Biochemist: The target is a Jacalin-type lectin domain-containing protein from Phytophthora: MQSRAIAFMCQALVTLALVAHNAVALENGVVLSEVFGGPHGDKYSDMELISPGQEVHSVTIRSNERIDGVGLDVTDPAGTKSTFYHGGGGGDSNTLTLGVNEHITGIEVHWGKYYGHTRVKYICFTTSAGNTLSGGSQTDSVGKDTAPEGYQLGGFVGYAGNELDSVGAIWTSIAPVRA

The starting nanobody is: QVQLVESGGGSVQAGGSLRLSCAASGNTFLIQVMGWFRQAPGKEREGVAALKIRRGKTYYADSVKGRFTVSLDNAKNTVYLQMNSLKPEDTALYYCAADWIASVDFELRDKDFDYWGQGTQVTVSA

In silico complex, binder last:
């Protein structure tokens, strides 16, 4: 009788310990990709603006032969809407609106030199439904990253000015993380 | 918030060796690059060595190549600077630095690092 009650409490403690270790990893709810491109322009980051569990509505690329900027429209768990945009106002704007339960899970970035400065030349975003949005001109300098399972594109980091010098993905948990 | 704490500084005769350590704490998952800078009296702070966390690529100033080695203990979020064949001109206050951006076309520049330790003194006597 007494040993059965102790065994249940021991199982609960082991379960809580395993959840706590996993919860520490999940509590961050953020994974960074490599930052593709060069260190010119001004440093930018969405790290202080993202919220794990946020809803991502659309992604935007402004481009012609290169990438002028990237943007993301989000609503955080509290209902606050934001647009994260980096780069300049040049180029043509193209937006991919995400469907229900559709998440951006892949990024492919190409870079190249322009007057001695490394610039992002091409971006392709891939969604969980297999849809893509791309812009710019491909080069031989290629980087790719994929969201961890249960994660989506939630923001960007890198360098930018009137054009996008570099970009990295902030992968955020699709589910909210406990504070 | 990332905190960096250096250790291992001290005095040594020329030709000697020292190993500096820099332990990172706080939101260390944000760290993409860790590095070492130094400032001698009357001089500007200069980059010494750096290591990108993701793939372990290293960078060295020309003045220390072949003598200094940067390495990482990823499990402890600690970067090391092994300094061999020390010269009097290596005398400086050595700073650990870290940042959450390390572009693939990387340059070891003071202004690109947001997180800094308080520094540890290295003195090399002739």
């Amino acid at each position: 009788m007494q040993s059965r009650a102790i065994a249940f409490m021991c199982q609960a403690l082991v379960t809580l310990a395993l959840v706590a270790h996993n919860a520490v990893a999940l509590e961050n709810g953020v994974v960074l990709s490599e930052v593709f491109g060069g260190p010119h322009g001004d440093k930018y980051s969405d790290m202080e603006l993202i919220s794990p569990g946020q809803e991502v509505h659309s992604v935007t690329i402004r481009s012609n032969e290169r990438i002028d900027g990237v943007g993301l429209d989000v609503t955080d768990p509290a209902g606050t809407k934001s647009t994260f945009y980096h780069g300049g106002g040049g180029g043509d704007s193209n937006t991919l609106t995400l469907g229900v339960n559709e998440h951006i899970t892949g990024i492919e970035v190409h870079w190249g030199k322009y007057y001695g400065h490394t610039r992002v030349k091409y971006i392709c975003f891939t969604t969980s439904a297999g849809n893509t949005l791309s812009g710019g001109s491909q080069t031989d300098s290629v980087g790719k990253d994929t969201a961890p399972e249960g994660y989506q594109l939630g923001g960007f980091v890198g360098y930018a000015g009137n054009e996008l010098d570099s970009v990295g993905a902030i992968w955020t948990s699709i589910a909210p993380v406990r504070a | 918030q990332v905190q960096l704490v250096e250790s291992g500084g001290g005095s040594v005769q020329a030709g000697g060796s020292l190993r500096l350590s820099c332990a990172a704490s706080g939101n260390t998952f944000l760290i993409q690059v860790m590095g070492w800078f130094r400032q001698a009296p009357g001089k500007e702070r200069e980059g010494v060595a750096a290591l990108k966390i993701r793939r372990g690529k290293t960078y060295y100033a020309d003045s220390v190549k072949g003598r200094f080695t940067v390495s990482l203990d990823n499990a402890k979020n600690t970067v090391y600077l092994q300094m061999n064949s020390l010269k009097p001109e290596d005398t400086a206050l050595y700073y650990c630095a870290a940042d959450w951006i390390a572009s693939v076309d990387f340059e070891l520049r003071d202004k690109d690092f947001d997180y800094w330790g308080q520094g540890t003194q290295v003195t090399v006597s002739a």

Structural biologist: Every structure here, and every gain, loss or tie, is computed rather than measured.

Biochemist: The first candidate changes the nanobody's R to Y at position 54, in CDR2, and I to F at position 101, in CDR3. R54 touches target L32 and E34; I101 sits against target V35, K43, V157 and Y159. I claim better predicted binding. Agree or disagree?

Structural biologist: Disagree; it is predicted to bind far worse. No reliable pose emerges, so the contacts cannot say which substitution is responsible.

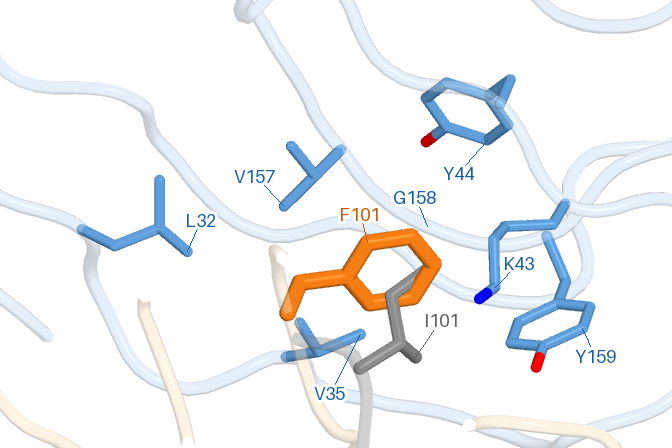
I to F at position 101, with the old side chain gray, the new one orange and target residues, including V35 and Y159, blue. Throughout, dashed lines are the polar contacts of just the one model drawn; a bond that most other predictions lack is treated as absent in the text.

Biochemist: Take I to T at position 101, in that same patch, with R to L at position 109, a CDR3 contact with target P39. How does predicted affinity compare with the parent sequence?

Structural biologist: It falls far short. T101 keeps only target V35, and L109 finds no lasting partner. Lost hydrophobic packing may matter, as may arginine's lost hydrogen bond to the P39 backbone.

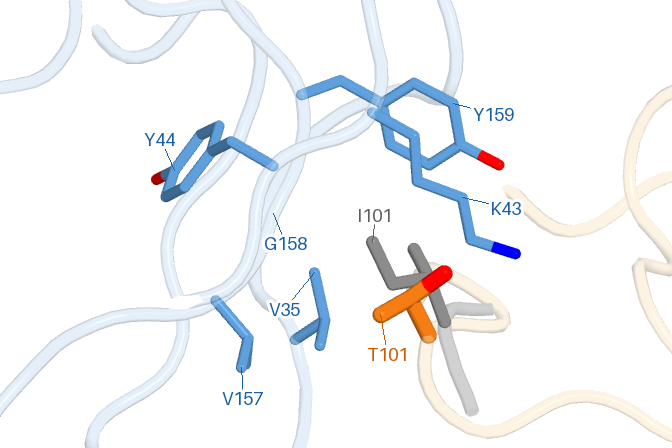
I to T at position 101, near target V35, K43 and Y159.

Biochemist: Nanobody D105, in CDR3, hydrogen-bonds to target G37 and T118 and pairs with K113. Would D to H at position 105, with R to A at position 54, improve our hit?

Structural biologist: No, a large predicted setback. Both substitutions remove charged groups, but without a trustworthy pose the cause stays open.

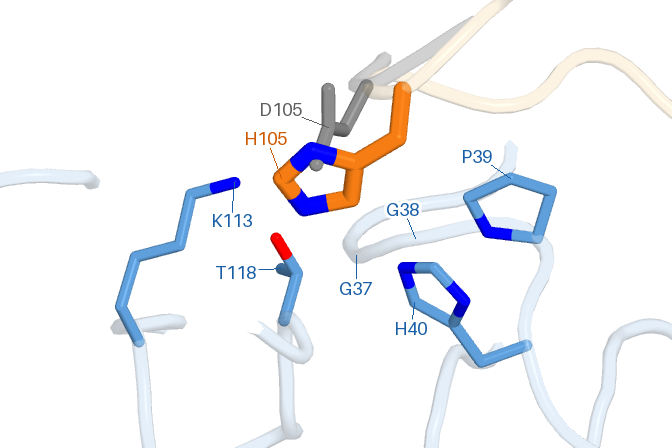
D to H at position 105, laid onto the earlier pose near target G37, K113 and T118.

Biochemist: Is binding preserved with R to S at position 54 and E to N at position 107, where CDR3 leans on target P39?

Structural biologist: No, predicted binding is greatly reduced. The complex is too uncertain to interpret, although R54 is again among the residues replaced.

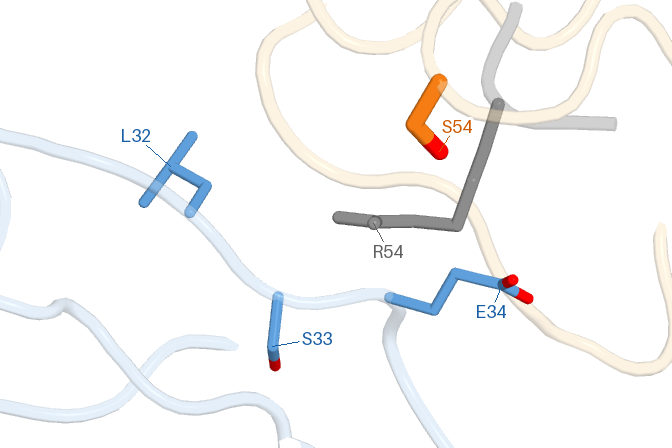
R to S at position 54, beside target L32, S33 and E34.

Biochemist: In CDR3, V104 nestles against target E34, F36, G37 and W111, with backbone hydrogen bonds to V35 and G37. My claim is that V to A at position 104 improves predicted binding.

Structural biologist: I disagree; it is expected to bind worse. Alanine retains only the V35 bond and W111 contact. Valine's branches probably fill space that a lone methyl cannot.

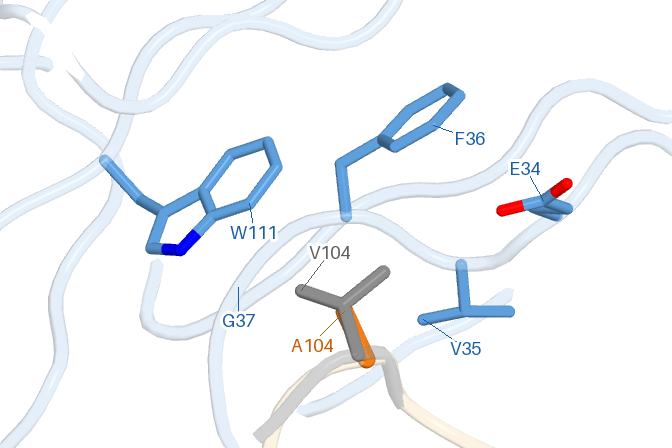
V to A at position 104, among target E34, F36 and W111.

Biochemist: How does R to M at position 54 compare on its own? The arginine hydrogen-bonds to the target's L32 backbone and lies against E34.

Structural biologist: Its predicted affinity falls short of the parent sequence. Methionine only grazes E34 and loses the hydrogen bond, suggesting that length cannot replace arginine's polar tip.

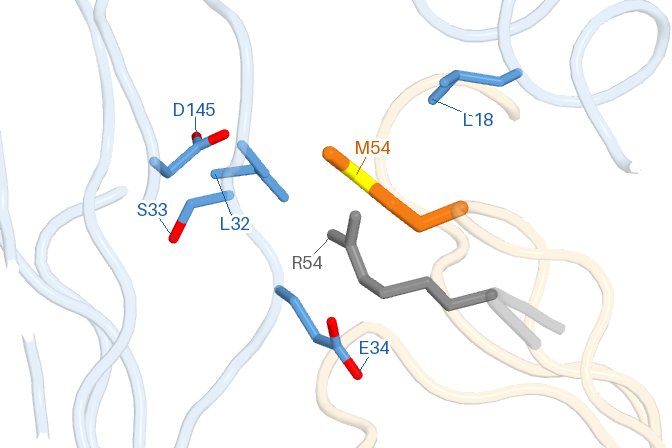
R to M at position 54, near target L32, E34 and D145.

Biochemist: Would I to D at position 101 and D to L at position 105 be an improvement? These face the target's V35 patch and K113, respectively.

Structural biologist: No, a severe computed setback, with no dependable pose. Burying a carboxylate in a largely hydrophobic patch could be costly, but neither substitution is isolated.

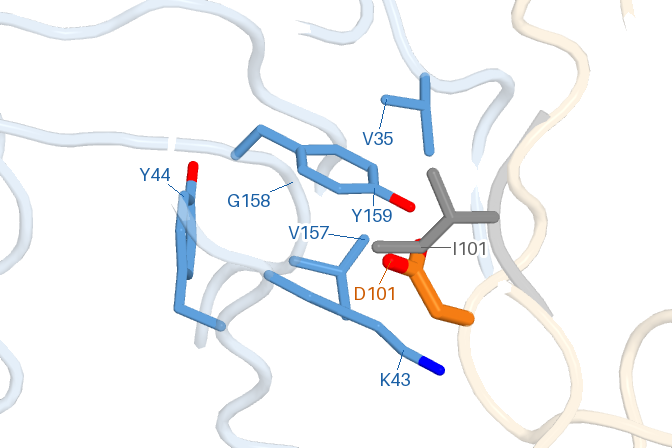
I to D at position 101, facing target V35, V157 and Y159.

Biochemist: In CDR1, F29 touches target N28 and L30 touches target M47. Does binding survive F to Y at position 29 with L to T at position 30?

Structural biologist: It is predicted to be reduced. Y29 adds target V24, but T30 scarcely reaches M47, and CDR3 loses some packing on target V157 and P39. The smaller, polar threonine may be the liability, though the effects are entangled.

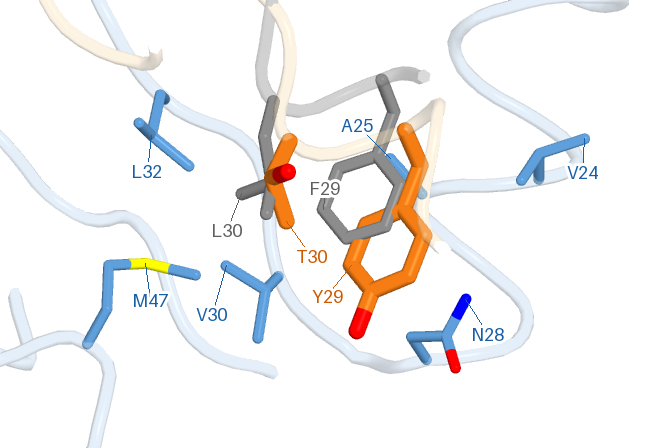
F to Y at position 29 and L to T at position 30, near target V24, N28 and M47.

Biochemist: D112, in CDR3, touches and hydrogen-bonds to target Y159, while its backbone bonds to target K43. I claim D to L at position 112 gives a better predicted binder.

Structural biologist: Agreed, it is predicted to bind better and becomes the parent sequence. Leucine keeps the backbone bond and rests against both target P39 and Y159. Nonpolar contact with those rings apparently outweighs the lost hydrogen bond.

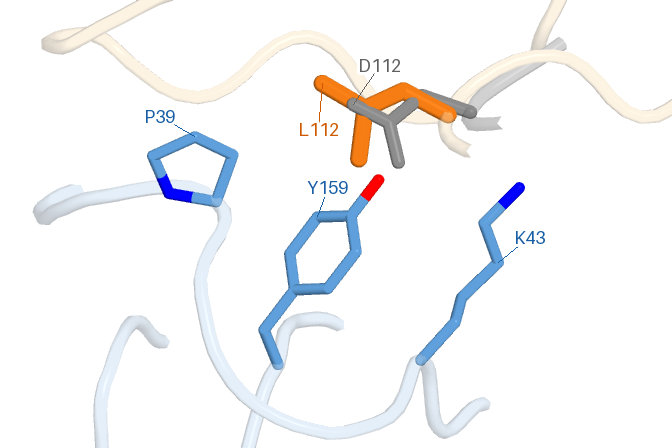
D to L at position 112, with target P39, K43 and Y159.

Biochemist: How does I to L at position 101 with S to K at position 103 compare? I101 still occupies the target's V35 patch, and nearby S103 touches target G38.

Structural biologist: Predicted affinity falls far below the parent sequence, and no credible pose remains. Altered branching or lysine's bulk might disturb the fit, but that is conjecture.

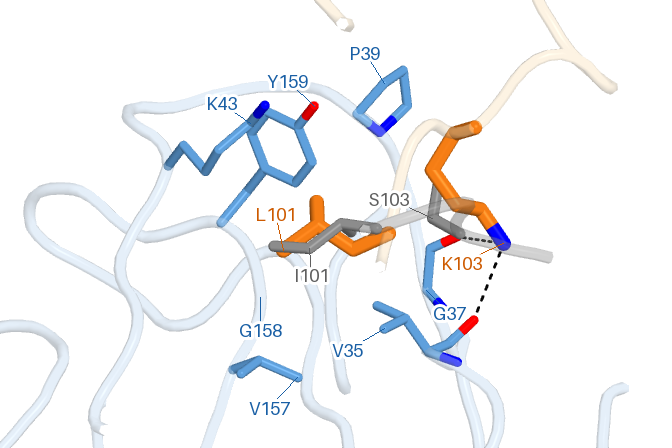
I to L at position 101 and S to K at position 103, near target V35, G37 and Y159.

Biochemist: Would D to I at position 105 alone improve our hit? The aspartate has polar links to target G37, K113 and T118.

Structural biologist: No, it is a lateral change in the predictions, so D105 stays. Isoleucine lies against target G37, G38 and T118, while nanobody R54 trades its backbone partners for a salt bridge to target D145. The new contacts may offset the lost ones.

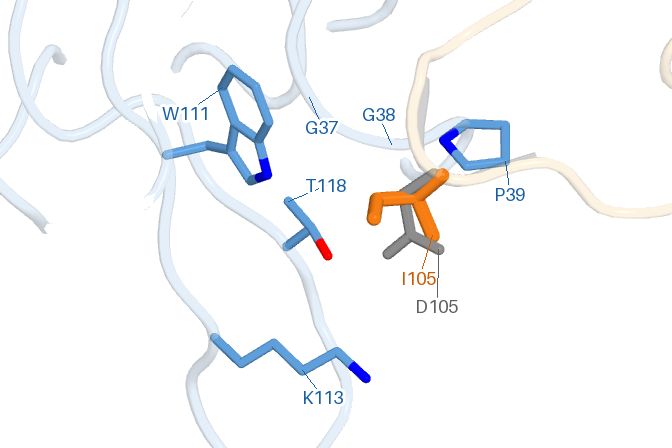
D to I at position 105, beside target G37, G38 and T118.

Biochemist: Nanobody F29 now touches target A25 and N28, and W100, in CDR3, touches target S45 and V157. Is binding preserved with F to Q at position 29 and W to I at position 100?

Structural biologist: Preserved and improved, by prediction, so both carry forward. Q29 merely brushes target A25, and I100 skims target L32 and S45, while nanobody L30 gains contact with L32. These light contacts do not readily explain the gain, and neither substitution can take sole credit.

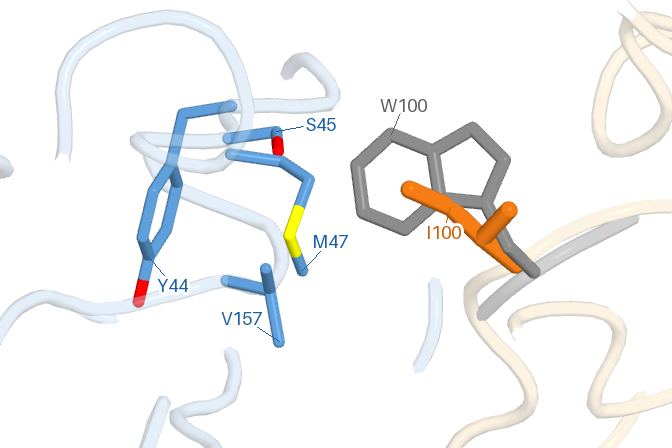
W to I at position 100, near target S45, M47 and V157.

Biochemist: Consider R to K at position 54 with L to D at position 112. R54 bonds to the target backbone at L32 and S33; L112 covers target P39 and Y159. I claim stronger predicted binding.

Structural biologist: I disagree; modelled binding is weaker. The pose shifts, K54 keeps only the L32 bond, and D112 loses the ring packing despite hydrogen-bonding to Y159. The earlier gain with leucine suggests the reversal contributes.

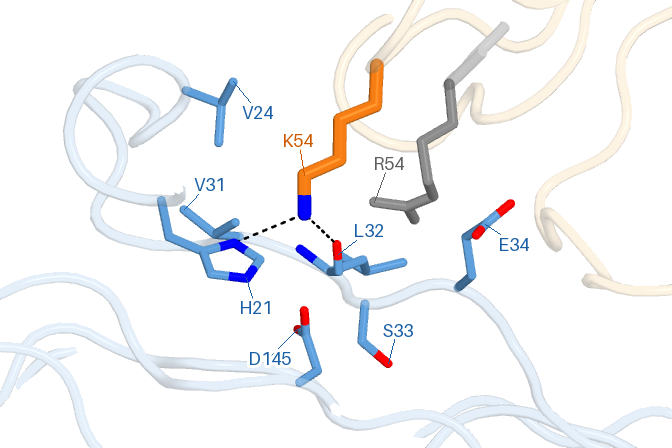
R to K at position 54, beside target L32, S33 and E34.

Biochemist: How does V to A at position 104 compare in this parent sequence, where valine still touches target E34, F36, G37 and W111?

Structural biologist: It again falls short in predicted affinity. Alanine makes backbone bonds to target V35 and G37 but packs against W111 alone, so backbone pairing seems unable to compensate for a smaller side chain.

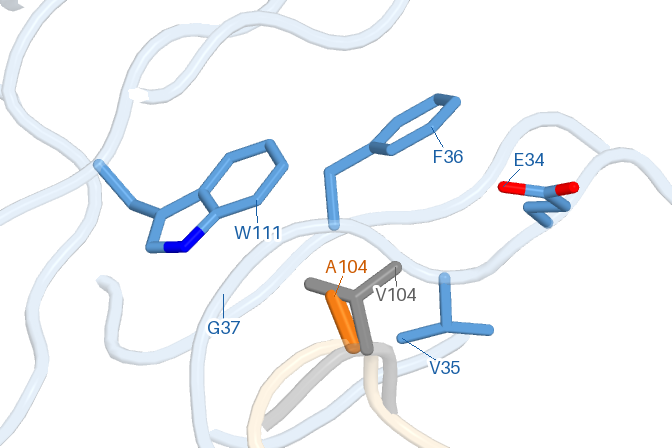
V to A at position 104, with target V35, G37 and W111.

Biochemist: Would L to S at position 112, replacing the leucine against target P39 and Y159, improve our hit?

Structural biologist: No, a major predicted setback. Only its backbone bond to target K43 survives, and nanobody R54, R55 and D105 also lose contacts. Serine offers neither leucine's packing nor aspartate's bond to Y159, which may explain the size of the drop.

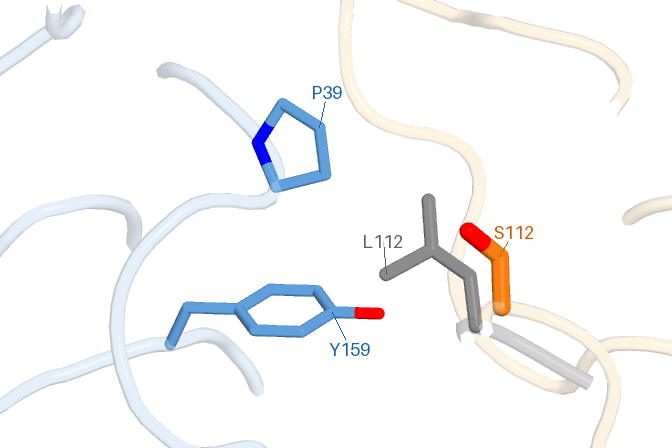
L to S at position 112, beside target P39 and Y159.

Biochemist: R55, in CDR2, forms a salt bridge with target E34. Is binding preserved with R to H at position 55?

Structural biologist: Yes, predicted binding is essentially preserved, and the parent sequence stays. Histidine hardly reaches E34, so that bridge probably contributes little.

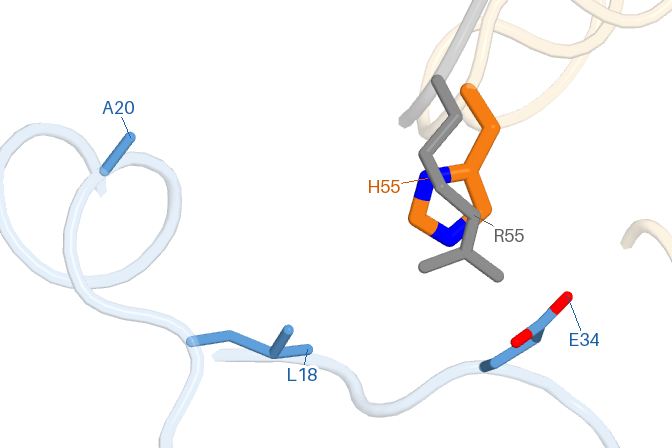
R to H at position 55, near target L18, A20 and E34.

Biochemist: L30, in CDR1, rests on target L32 and M47. I claim L to F at position 30 improves predicted binding. Agree or disagree?

Structural biologist: Agree; it is expected to bind better and is kept. Phenylalanine holds both contacts and adds target V30, probably covering this hydrophobic surface more fully.

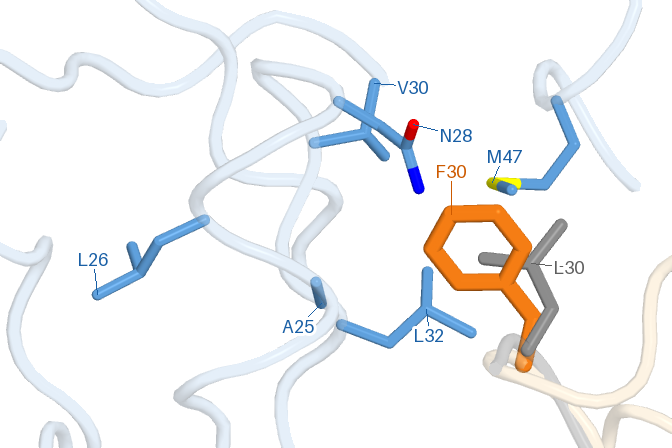
L to F at position 30, against target V30, L32 and M47.

Biochemist: Which candidate is best overall?

Structural biologist: The one carrying Q29, F30, I100 and L112, which has a confidently modelled interface and is predicted to bind far better than the start: QVQLVESGGGSVQAGGSLRLSCAASGNTQFIQVMGWFRQAPGKEREGVAALKIRRGKTYYADSVKGRFTVSLDNAKNTVYLQMNSLKPEDTALYYCAADIIASVDFELRDKLFDYWGQGTQVTVSA

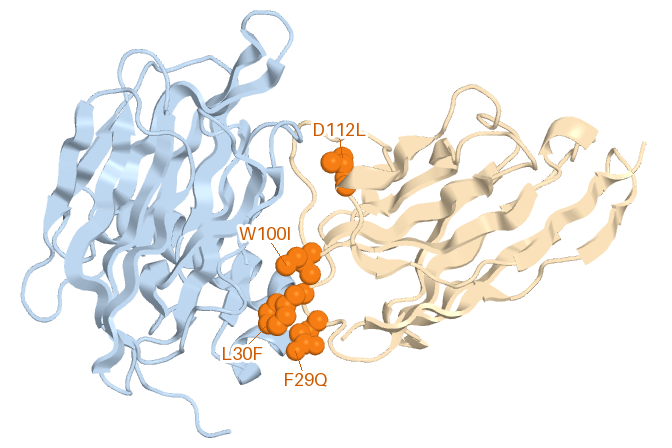
The whole final complex, with the target pale blue, the nanobody pale orange and the changed side chains as orange spheres.

Biochemist: What does this target want from a binder?

Structural biologist: The predictions favor well-fitted hydrophobic side chains: phenylalanine at 30 against target V30, L32 and M47, valine at 104 against target F36 and W111, and leucine at 112 against target P39 and Y159. They also favor arginine at 54, hydrogen-bonding to the target backbone. Isoleucine at 101 looks worth keeping against target V35, V157 and Y159, although it is only ever replaced alongside another residue.

Nanobody positions 55 and 105 each tolerate a substitution that loses a salt bridge, and 29 and 100 need not be aromatic. The predictions argue against shrinking the side chain at 104, putting a small polar residue at 112, or giving up the arginine at 54.